A binder for this site on the CRISPR system Cms protein Csm2, from Coprobacillaceae, has to cover a largely nonpolar helical surface that lies among charged side chains and loops rich in lysine and glutamate. Burying nonpolar groups is generally favorable, whereas taking water away from the charges beside them is costly. The structures and binding outcomes described here all come from computation, and none is measured.

Target sequence: MSYMYDQKKRSSYQRKKTEEKKEINPYKPITIPLSQYFNDPIELYLPEKKAYKYAKDLLGANNHQMRKVLDGIKEAKAYVEANDFNLAKKTVFVLVAMSAYNAGREPKLKQLYYFVESVINEKSIVSKKDIITLDELFTSIIAYHKQLGGNKNA

Starting minibinder, 92 residues: MSELDRELREAYERYGEDHLEAGIAAVTIAARYPDQWDDDADADLDHLVDLLQRYLLVDDPASEEGLDVEAVAYKLSFGDEAYEEWARARGR

In silico complex, binder last:
């Protein structure tokens, strides 16, 4: 049965047996507070602007997968509203890990993970304003994502 | 030692006492080497992601969730043999 075959072909940590390929995030990380980087609603939210362009990049993810990310951001925003920025920050950092794991299992989610990692880090999320900005940005991205048919285009 | 192993160990040495950061780093670093995920590593990563979500709700490093995040992140970073020695030294 496959038990003996799998056990003999796989050590307890098989990741050490072959050559390695490191995948590199094509988005440059945002290294200033997110609220400073995304500070112009006209440049962000109007048709054909940044949120729309991000939505086009993320069409590999379906609407459900996009919504799961936004739900995590909404939870962090709720902590901001309860004056618990520390927990809000932890919430969005766990969201990065969840996105990374999902992308490892489902390669079409890699672009979503890369985007999440680029906008959520220790330099971009430093105050409650940054989480509010993240919520506004991702809400706009999802609206365009639905318009562009993210889960309906083959 | 692979580059994945080096990055995992360096991250754990940097963040190990912050269980949340150590766990997040382990998952995000591993995600950059998807061709090196075998079934055992995938199971540990799945477990760690679940633990991170549970730990967030408890937010107490002395909790069962916090201790489990620390342990699984260590195991992922240093391997089974190092983990067994590490756990024995801590009565865990």
């Amino acid at each position: 049965m496959s038990y003996m075959y799998d056990q003999k072909k796989r050590s307890s940590y098989q990741r050490k047996k072959t050559e390695e390929k490191k995948e590199i995030n094509p988005y440059k990380p945002i290294t200033i507070p997110l609220s400073q980087y995304f500070n112009d609603p006209i440049e962000l939210y109007l048709p054909e602007k940044k949120a729309y362009k991000y939505a086009k990049d993320l069409l590999g993810a379906n609407n459900h997968q996009m919504r799961k990310v936004l739900d995590g951001i909404k939870e962090a925003k709720a902590y901001v509203e309860a004056n618990d920025f520390n927990l809000a920050k932890k919430t969005v950092f766990v969201l990065v890990a969840m996105s990374a794991y999902n992308a490892g299992r489902e390669p079409k989610l890699k672009q979503l993970y890369y985007f999440v990692e680029s906008v959520i880090n220790e330099k971009s999320i430093v105050s409650k304003k940054d989480i509010i900005t993240l919520d506004e940005l991702f809400t706009s991205i999802i609206a365009y994502h639905k318009q562009l048919g993210g889960n309906k285009n083959a | 030692m692979s580059e994945l192993d080096r990055e995992l160990r360096e991250a754990y040495e940097r963040y190990g006492e912050d269980h949340l950061e150590a766990g997040i780093a382990a998952v995000t670093i591993a995600a950059r080497y998807p061709d090196q995920w075998d079934d055992d590593a995938d199971a540990d990563l799945d477990h760690l992601v679940d633990l991170l979500q549970r730990y967030l709700l408890v937010d107490d490093p002395a909790s069962e969730e916090g201790l489990d995040v620390e342990a699984v992140a260590y195991k992922l970073s240093f391997g089974d043999e190092a983990y067994e020695e590490w756990a024995r030294a801590r009565g865990r």

In the starting model, binder helices 2 and 3 lie against the target's helical stretch from Leu87 to Arg105, while helix 1 and the loop after helix 2 meet the target loop around Lys22. Each step mutates the working design, meaning the best variant so far, and is compared with it.

Step 1 makes Asp39Gln in binder helix 3, where the aspartate has no persistent contact with the target. Predicted binding is much weaker, and the mutation is dropped. The variant cannot be placed on the target with confidence, so its contacts offer no explanation. One possibility is that the negative charge helps at a distance, since the nearby target segment is rich in lysine and arginine.

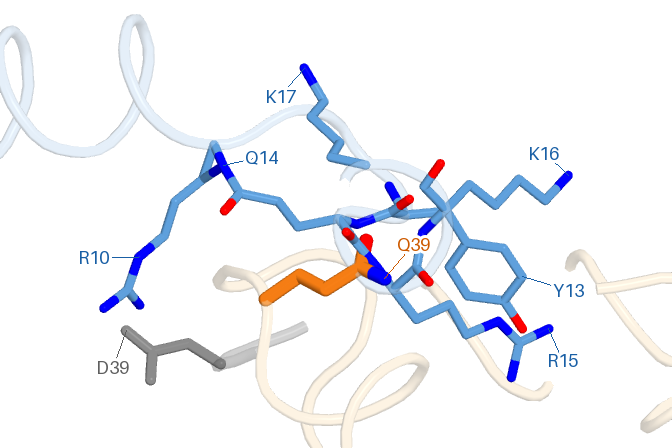
Asp39Gln overlaid on the earlier pose, with the old side chain in gray, the new one in orange, and target residues including Arg10, Arg15 and Lys16 in blue. These views use one predicted model apiece and draw its polar contacts as dashes; the text follows the consensus of the predictions, so the two can differ.

Step 2 is Asp46Arg, further along helix 3, where the aspartate rests against target Tyr101 and forms a hydrogen bond with it. The variant ranks far higher and becomes the working design. Arg46 lies against Tyr101 without that hydrogen bond, and new packing appears between binder Trp37 and target Arg105 and between binder Asp42 and Tyr101. The longer side chain may suit the aromatic ring better and let its neighbors settle more closely.

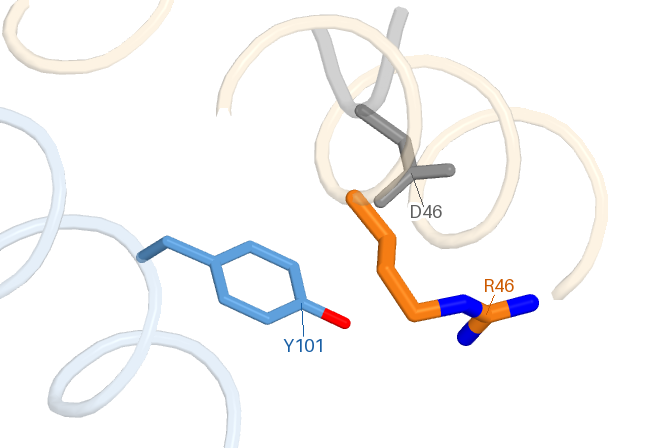
Asp46Arg beside target Tyr101.

In step 3, Gly79Ile replaces a binder loop residue that only grazes target Arg10, Ser12 and Tyr13. It comes out far behind in the prediction, so glycine stays. No reliable bound arrangement emerges. A branched side chain may crowd the target here, or the turn between helices 4 and 5 may need backbone angles that glycine adopts more easily.

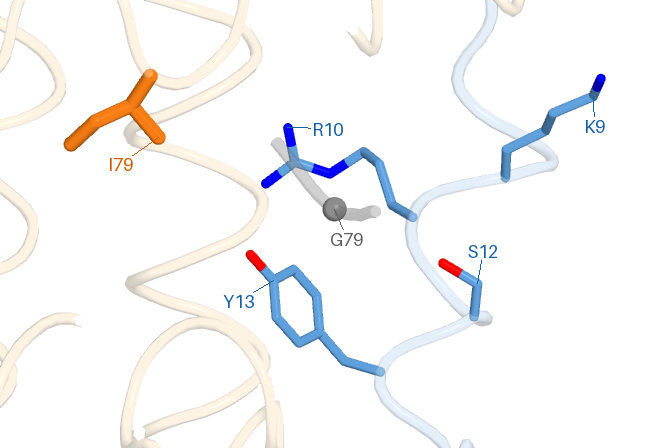
Gly79Ile overlaid on the earlier pose, with target Lys9, Arg10, Ser12 and Tyr13.

Step 4 combines Arg9Tyr in helix 1 with Trp86Tyr in helix 5, and neither original residue holds a contact with the target. The pair ranks far lower and is discarded. Binder Tyr9 brushes target Gln7, while Tyr86 finds no partner. These contacts do not explain the loss, which cannot be assigned to either mutation.

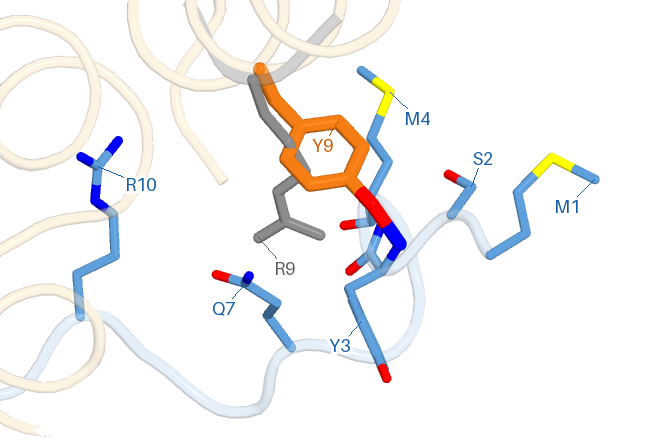
Arg9Tyr with the target's N-terminal segment, including Tyr3, Met4 and Gln7.

Step 5 introduces Tyr33His in the loop after helix 2, where the tyrosine lies against target Glu20 and Lys22. Predicted binding is far weaker, and tyrosine is retained. His33 makes no lasting contact, and its neighbors loosen too: binder Arg32 loses its packing with target Lys22 and its backbone-to-backbone hydrogen bond with Glu23, and binder Pro34 leaves Glu23. The larger ring probably supports the aliphatic parts of the target side chains and keeps the two loops aligned.

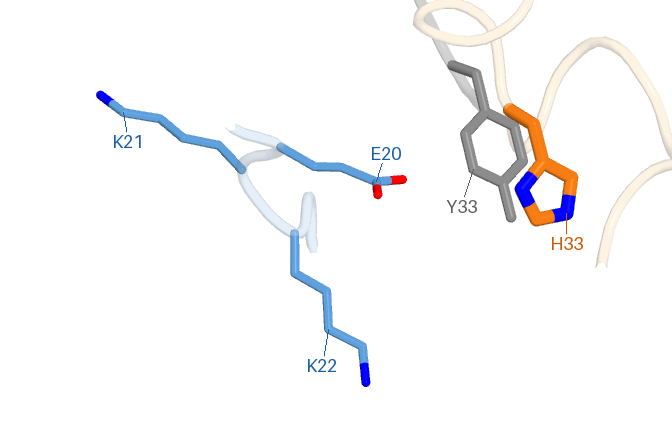
Tyr33His with target Glu20, Lys21 and Lys22.

In step 6, Glu7Asn changes the helix 1 residue that forms a salt bridge with target Lys22. This variant falls far behind in the prediction and is set aside. The shorter, neutral asparagine has no stable partner, binder Arg32 no longer rests on Lys22, and binder Glu3 now sits near the like charge of target Glu20. The salt bridge plausibly positions this target loop as well as attracting it.

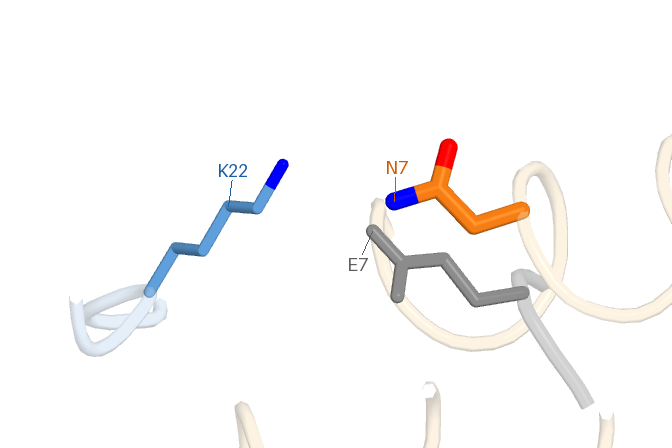
Glu7Asn and target Lys22.

Step 7 pairs Asp59Met, in the loop after helix 3, with Glu85Phe in helix 5. Asp59 lies against target Lys90 and forms a salt bridge with it, whereas Glu85 has no regular contact. The result ranks much lower, and both mutations are dropped. The model yields no dependable complex. Losing the salt bridge is a reasonable explanation, but the phenylalanine could also contribute.

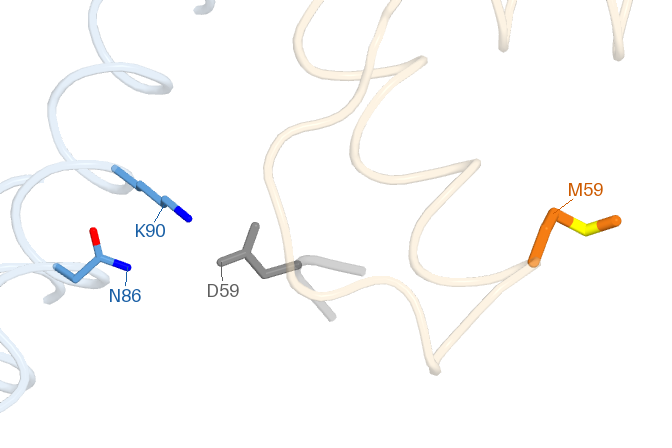
Asp59Met overlaid on the earlier pose, with target Asn86 and Lys90.

Step 8 makes Tyr74Ile and Phe78Asp in helix 4, where neither aromatic residue consistently touches the target. Predicted binding is much weaker, leaving the working design as it is. The replacements do not engage the target either, yet the binder shifts its position. One or both rings may help maintain the binder's own shape.

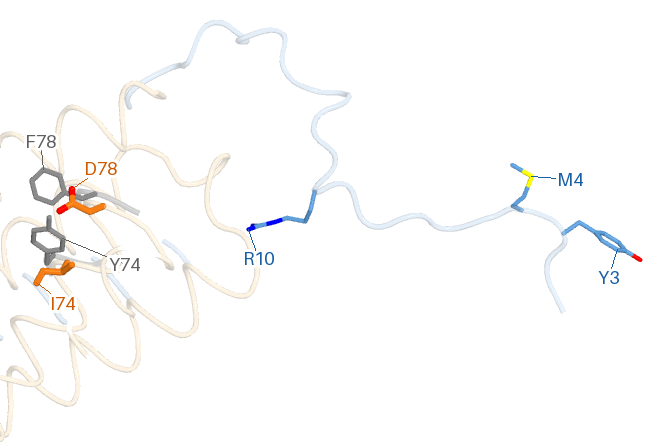
Tyr74Ile and Phe78Asp with target Tyr3, Met4 and Arg10.

Step 9 is Arg46Glu, reversing the charge of the binder residue that lies against target Tyr101. The variant ranks lower, so arginine remains. Glu46 still meets Tyr101, but binder Trp37 loses its packing with target Arg105. In this background, arginine seems to support the surrounding contacts better than glutamate does.

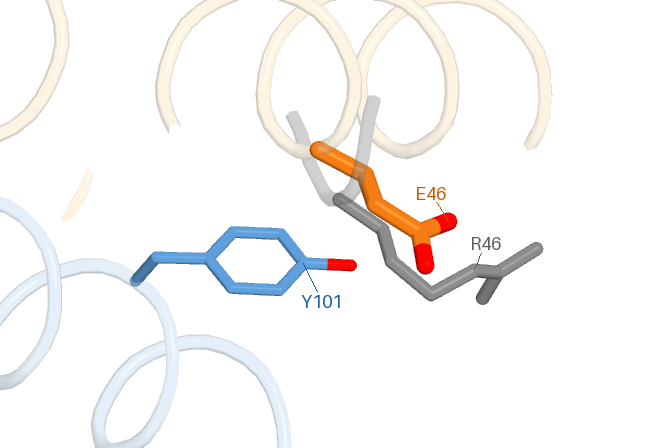
Arg46Glu beside target Tyr101.

In step 10, Ala41Leu enlarges a helix 3 residue with no sustained target contact. Predicted binding is stronger, and the mutation joins Asp46Arg in the working design. Leu41 has no direct partner on the target either, but binder Val27 gains contact with target Ala100. The effect is probably indirect, perhaps through packing within the binder or leucine's ability to fill space while remaining helical.

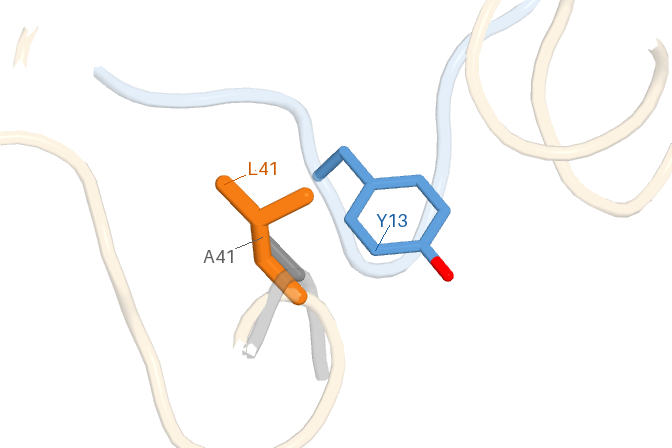
Ala41Leu with target Tyr13.

Step 11 introduces Ser77Glu in helix 4, at a serine that does not steadily engage the target. It comes out behind in the prediction and is not kept. The glutamate forms no lasting interaction, even with target Arg10 in the vicinity, and the contacts leave the decline unexplained.

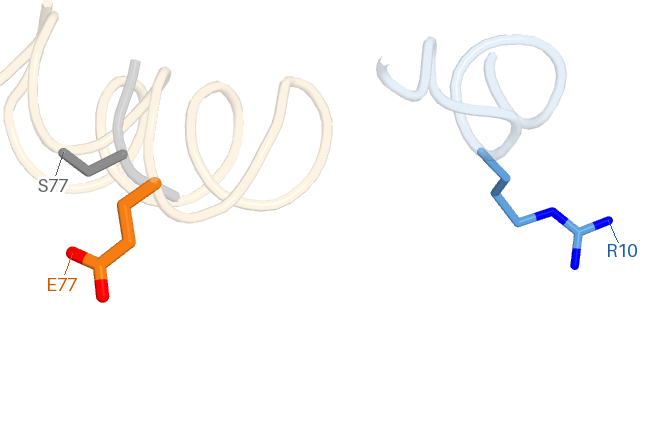
Ser77Glu with target Arg10.

Step 12 combines Phe78Arg in helix 4 with Glu81Thr in helix 5, both at positions lacking a stable target partner. The ranking is essentially unchanged, and the working design stands. Neither new residue picks up a contact. An aromatic ring at binder position 78 thus appears dispensable, at least in this pairing, which suggests that the loss in step 8 involves the aspartate itself or the change at position 74.

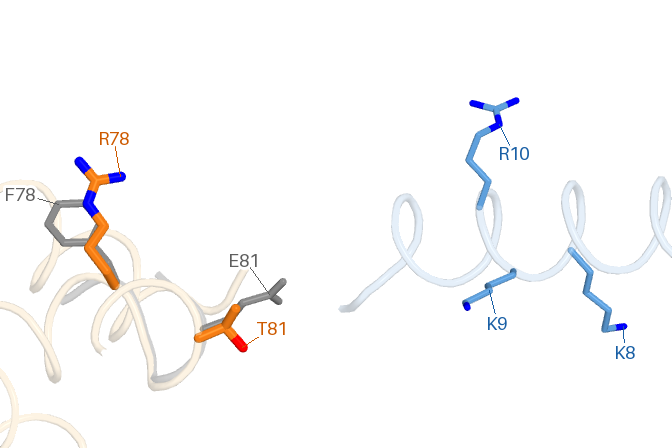
Phe78Arg and Glu81Thr with target Lys8, Lys9 and Arg10.

In step 13, Leu52Tyr alters a helix 3 residue that sits against target Val94. Predicted binding is weaker, and leucine stays. Tyr52 still reaches Val94, but the binder moves and its Ile24 loses contact with that same valine. The tyrosine is probably too bulky for a spot where helices 2 and 3 share a small target side chain.

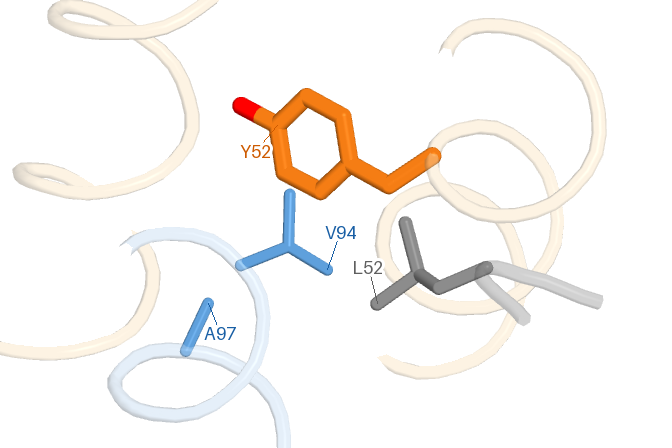
Leu52Tyr with target Val94 and Ala97.

Step 14 makes Leu20Tyr and Val27Ser in helix 2. Leu20 rests on target Lys90, and Val27 covers target Ala97, Ala100 and Tyr101. The variant ranks far lower and is discarded. In its shifted pose, Tyr20 has no firm contact and Ser27 keeps only Ala97. Binder Ile24 also leaves target Val94 and Ala97, and binder Arg32 loses a hydrogen bond to the backbone of target Glu23. Added bulk at one position or a small polar group at the other could disturb the nonpolar fit, and their effects cannot be separated.

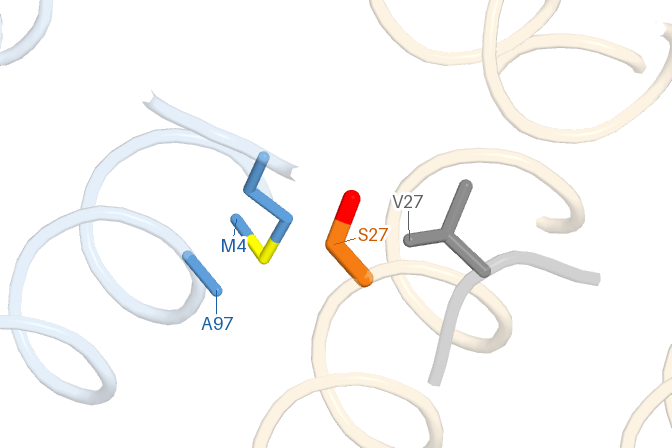
Val27Ser with target Met4 and Ala97, the earlier binder overlaid on the new pose.

Step 15 pairs Glu21Arg in helix 2 with Leu76Ile in helix 4. Glu21 sits close to the like charge of target Glu122, and Leu76 has no persistent contact in the working design. The pair comes out ahead in the prediction, and both mutations are carried forward. Arg21 forms a salt bridge with Glu122, while Ile76 only skims target Arg10. Turning a repulsion into an attraction is the likelier cause, although no variant tests either mutation alone.

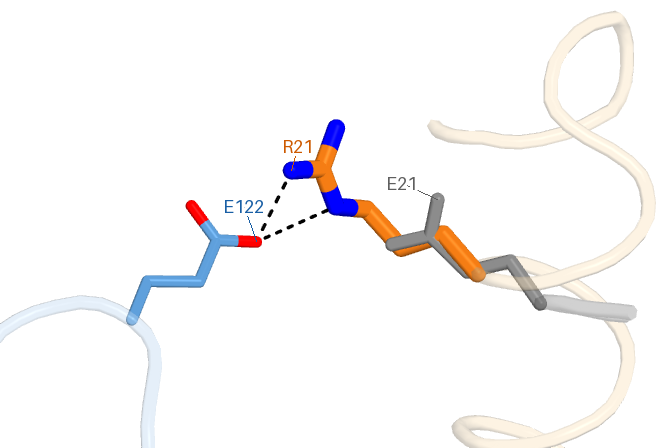
Glu21Arg and target Glu122.

Step 16 applies Arg46Glu to the updated working design, in which the arginine still lies against target Tyr101. This time predicted binding is about the same, and arginine is retained. Glu46 keeps the Tyr101 contact, while binder Leu56 loses its packing with target Lys90. Together with steps 2 and 9, this suggests that positive charge is not essential at position 46. Reach along the ring may matter more, with arginine's advantage over glutamate depending on the rest of the binder.

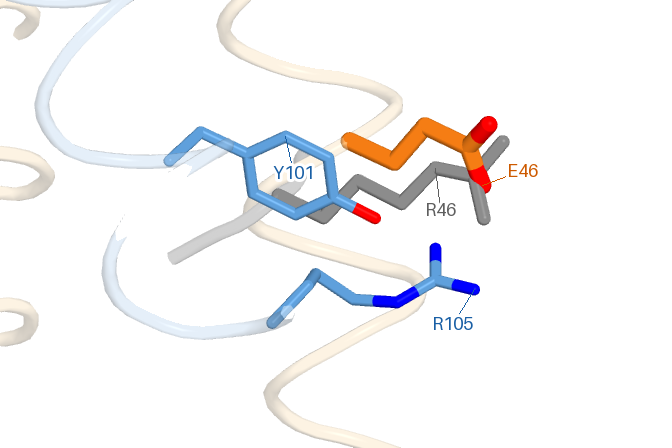
Arg46Glu with target Tyr101 and Arg105.

Step 17 combines Leu4Met in helix 1 with Asp80Thr in helix 5. Leu4 has no regular target partner, and Asp80 touches target Lys9. The variant ranks about level with the working design and is not adopted. Neither new residue holds a contact, and binder Ala31 parts from target Tyr113, so the lost interactions appear to count for little.

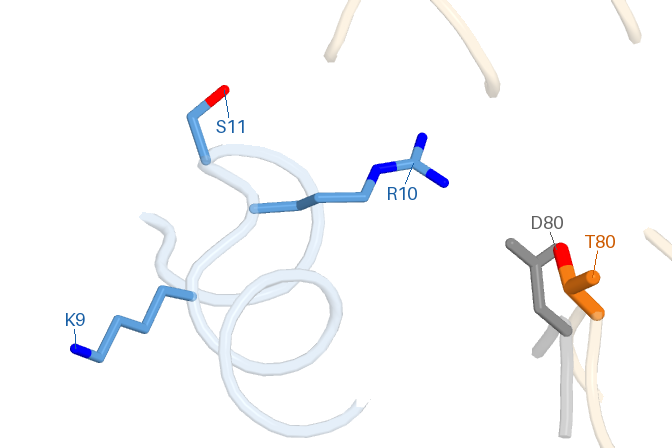
Asp80Thr with target Lys9, Arg10 and Ser11.

In step 18, Asp40Arg reverses a charge in helix 3, where the aspartate rests against target Arg10. The prediction shows no clear change, and aspartate stays. Arg40 has no sustained contact, which suggests that the interaction with Arg10 is peripheral.

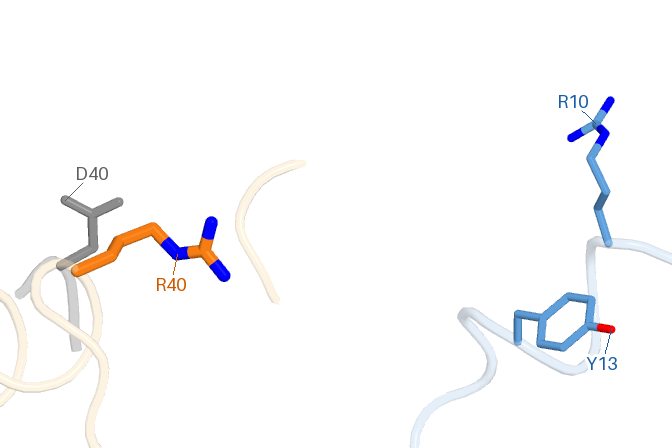
Asp40Arg with target Arg10 and Tyr13.

The best design overall is the one from step 15, carrying Glu21Arg, Ala41Leu, Asp46Arg and Leu76Ile. It ranks far higher than the start, and its interface is predicted with confidence.

Final sequence: MSELDRELREAYERYGEDHLRAGIAAVTIAARYPDQWDDDLDADLRHLVDLLQRYLLVDDPASEEGLDVEAVAYKISFGDEAYEEWARARGR

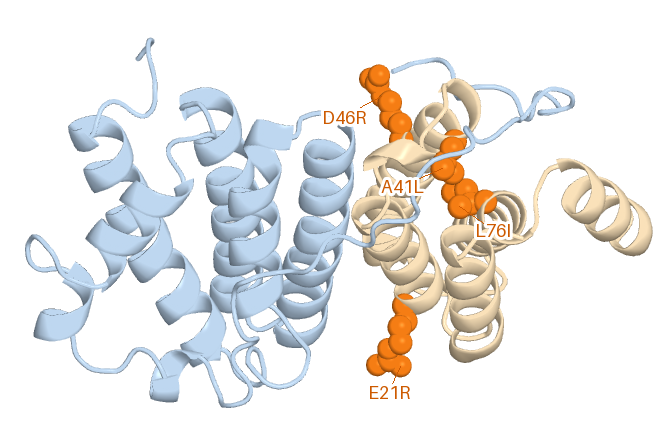
The final complex, with the target in pale blue, the binder in pale orange, and the side chains that differ from the start as orange spheres.

The predictions favor a binder with a closely fitted nonpolar center. Binder Ile24, Val27, Val49, Leu52 and Leu56 cover the target helix around Val94, Ala97 and Met98, and medium-sized aliphatic side chains appear to suit this surface. Target Tyr101 is surrounded by binder residues that include Trp37, Asp42, Leu45 and Arg46. Position 46 does best with a long side chain: arginine ranks far above aspartate, and glutamate matches arginine in one of two backgrounds. Leucine is preferred to alanine at binder position 41, apparently for indirect reasons.

Around that center, the favored design pairs opposite charges: binder Glu7 with target Lys22, Arg21 with target Glu122, Arg32 with target Glu117, Asp42 with target Arg105, and Asp59 with target Lys90. Of these binder residues, only Glu7 is tested alone. The predictions also favor keeping binder Tyr33 against the target loop, along with Asp39 and Gly79, even though those two make little direct contact. They disfavor tyrosine at position 52, a short neutral residue at position 7, glutamate at position 77, and the combination of a bulky residue at position 20 with a small polar one at position 27.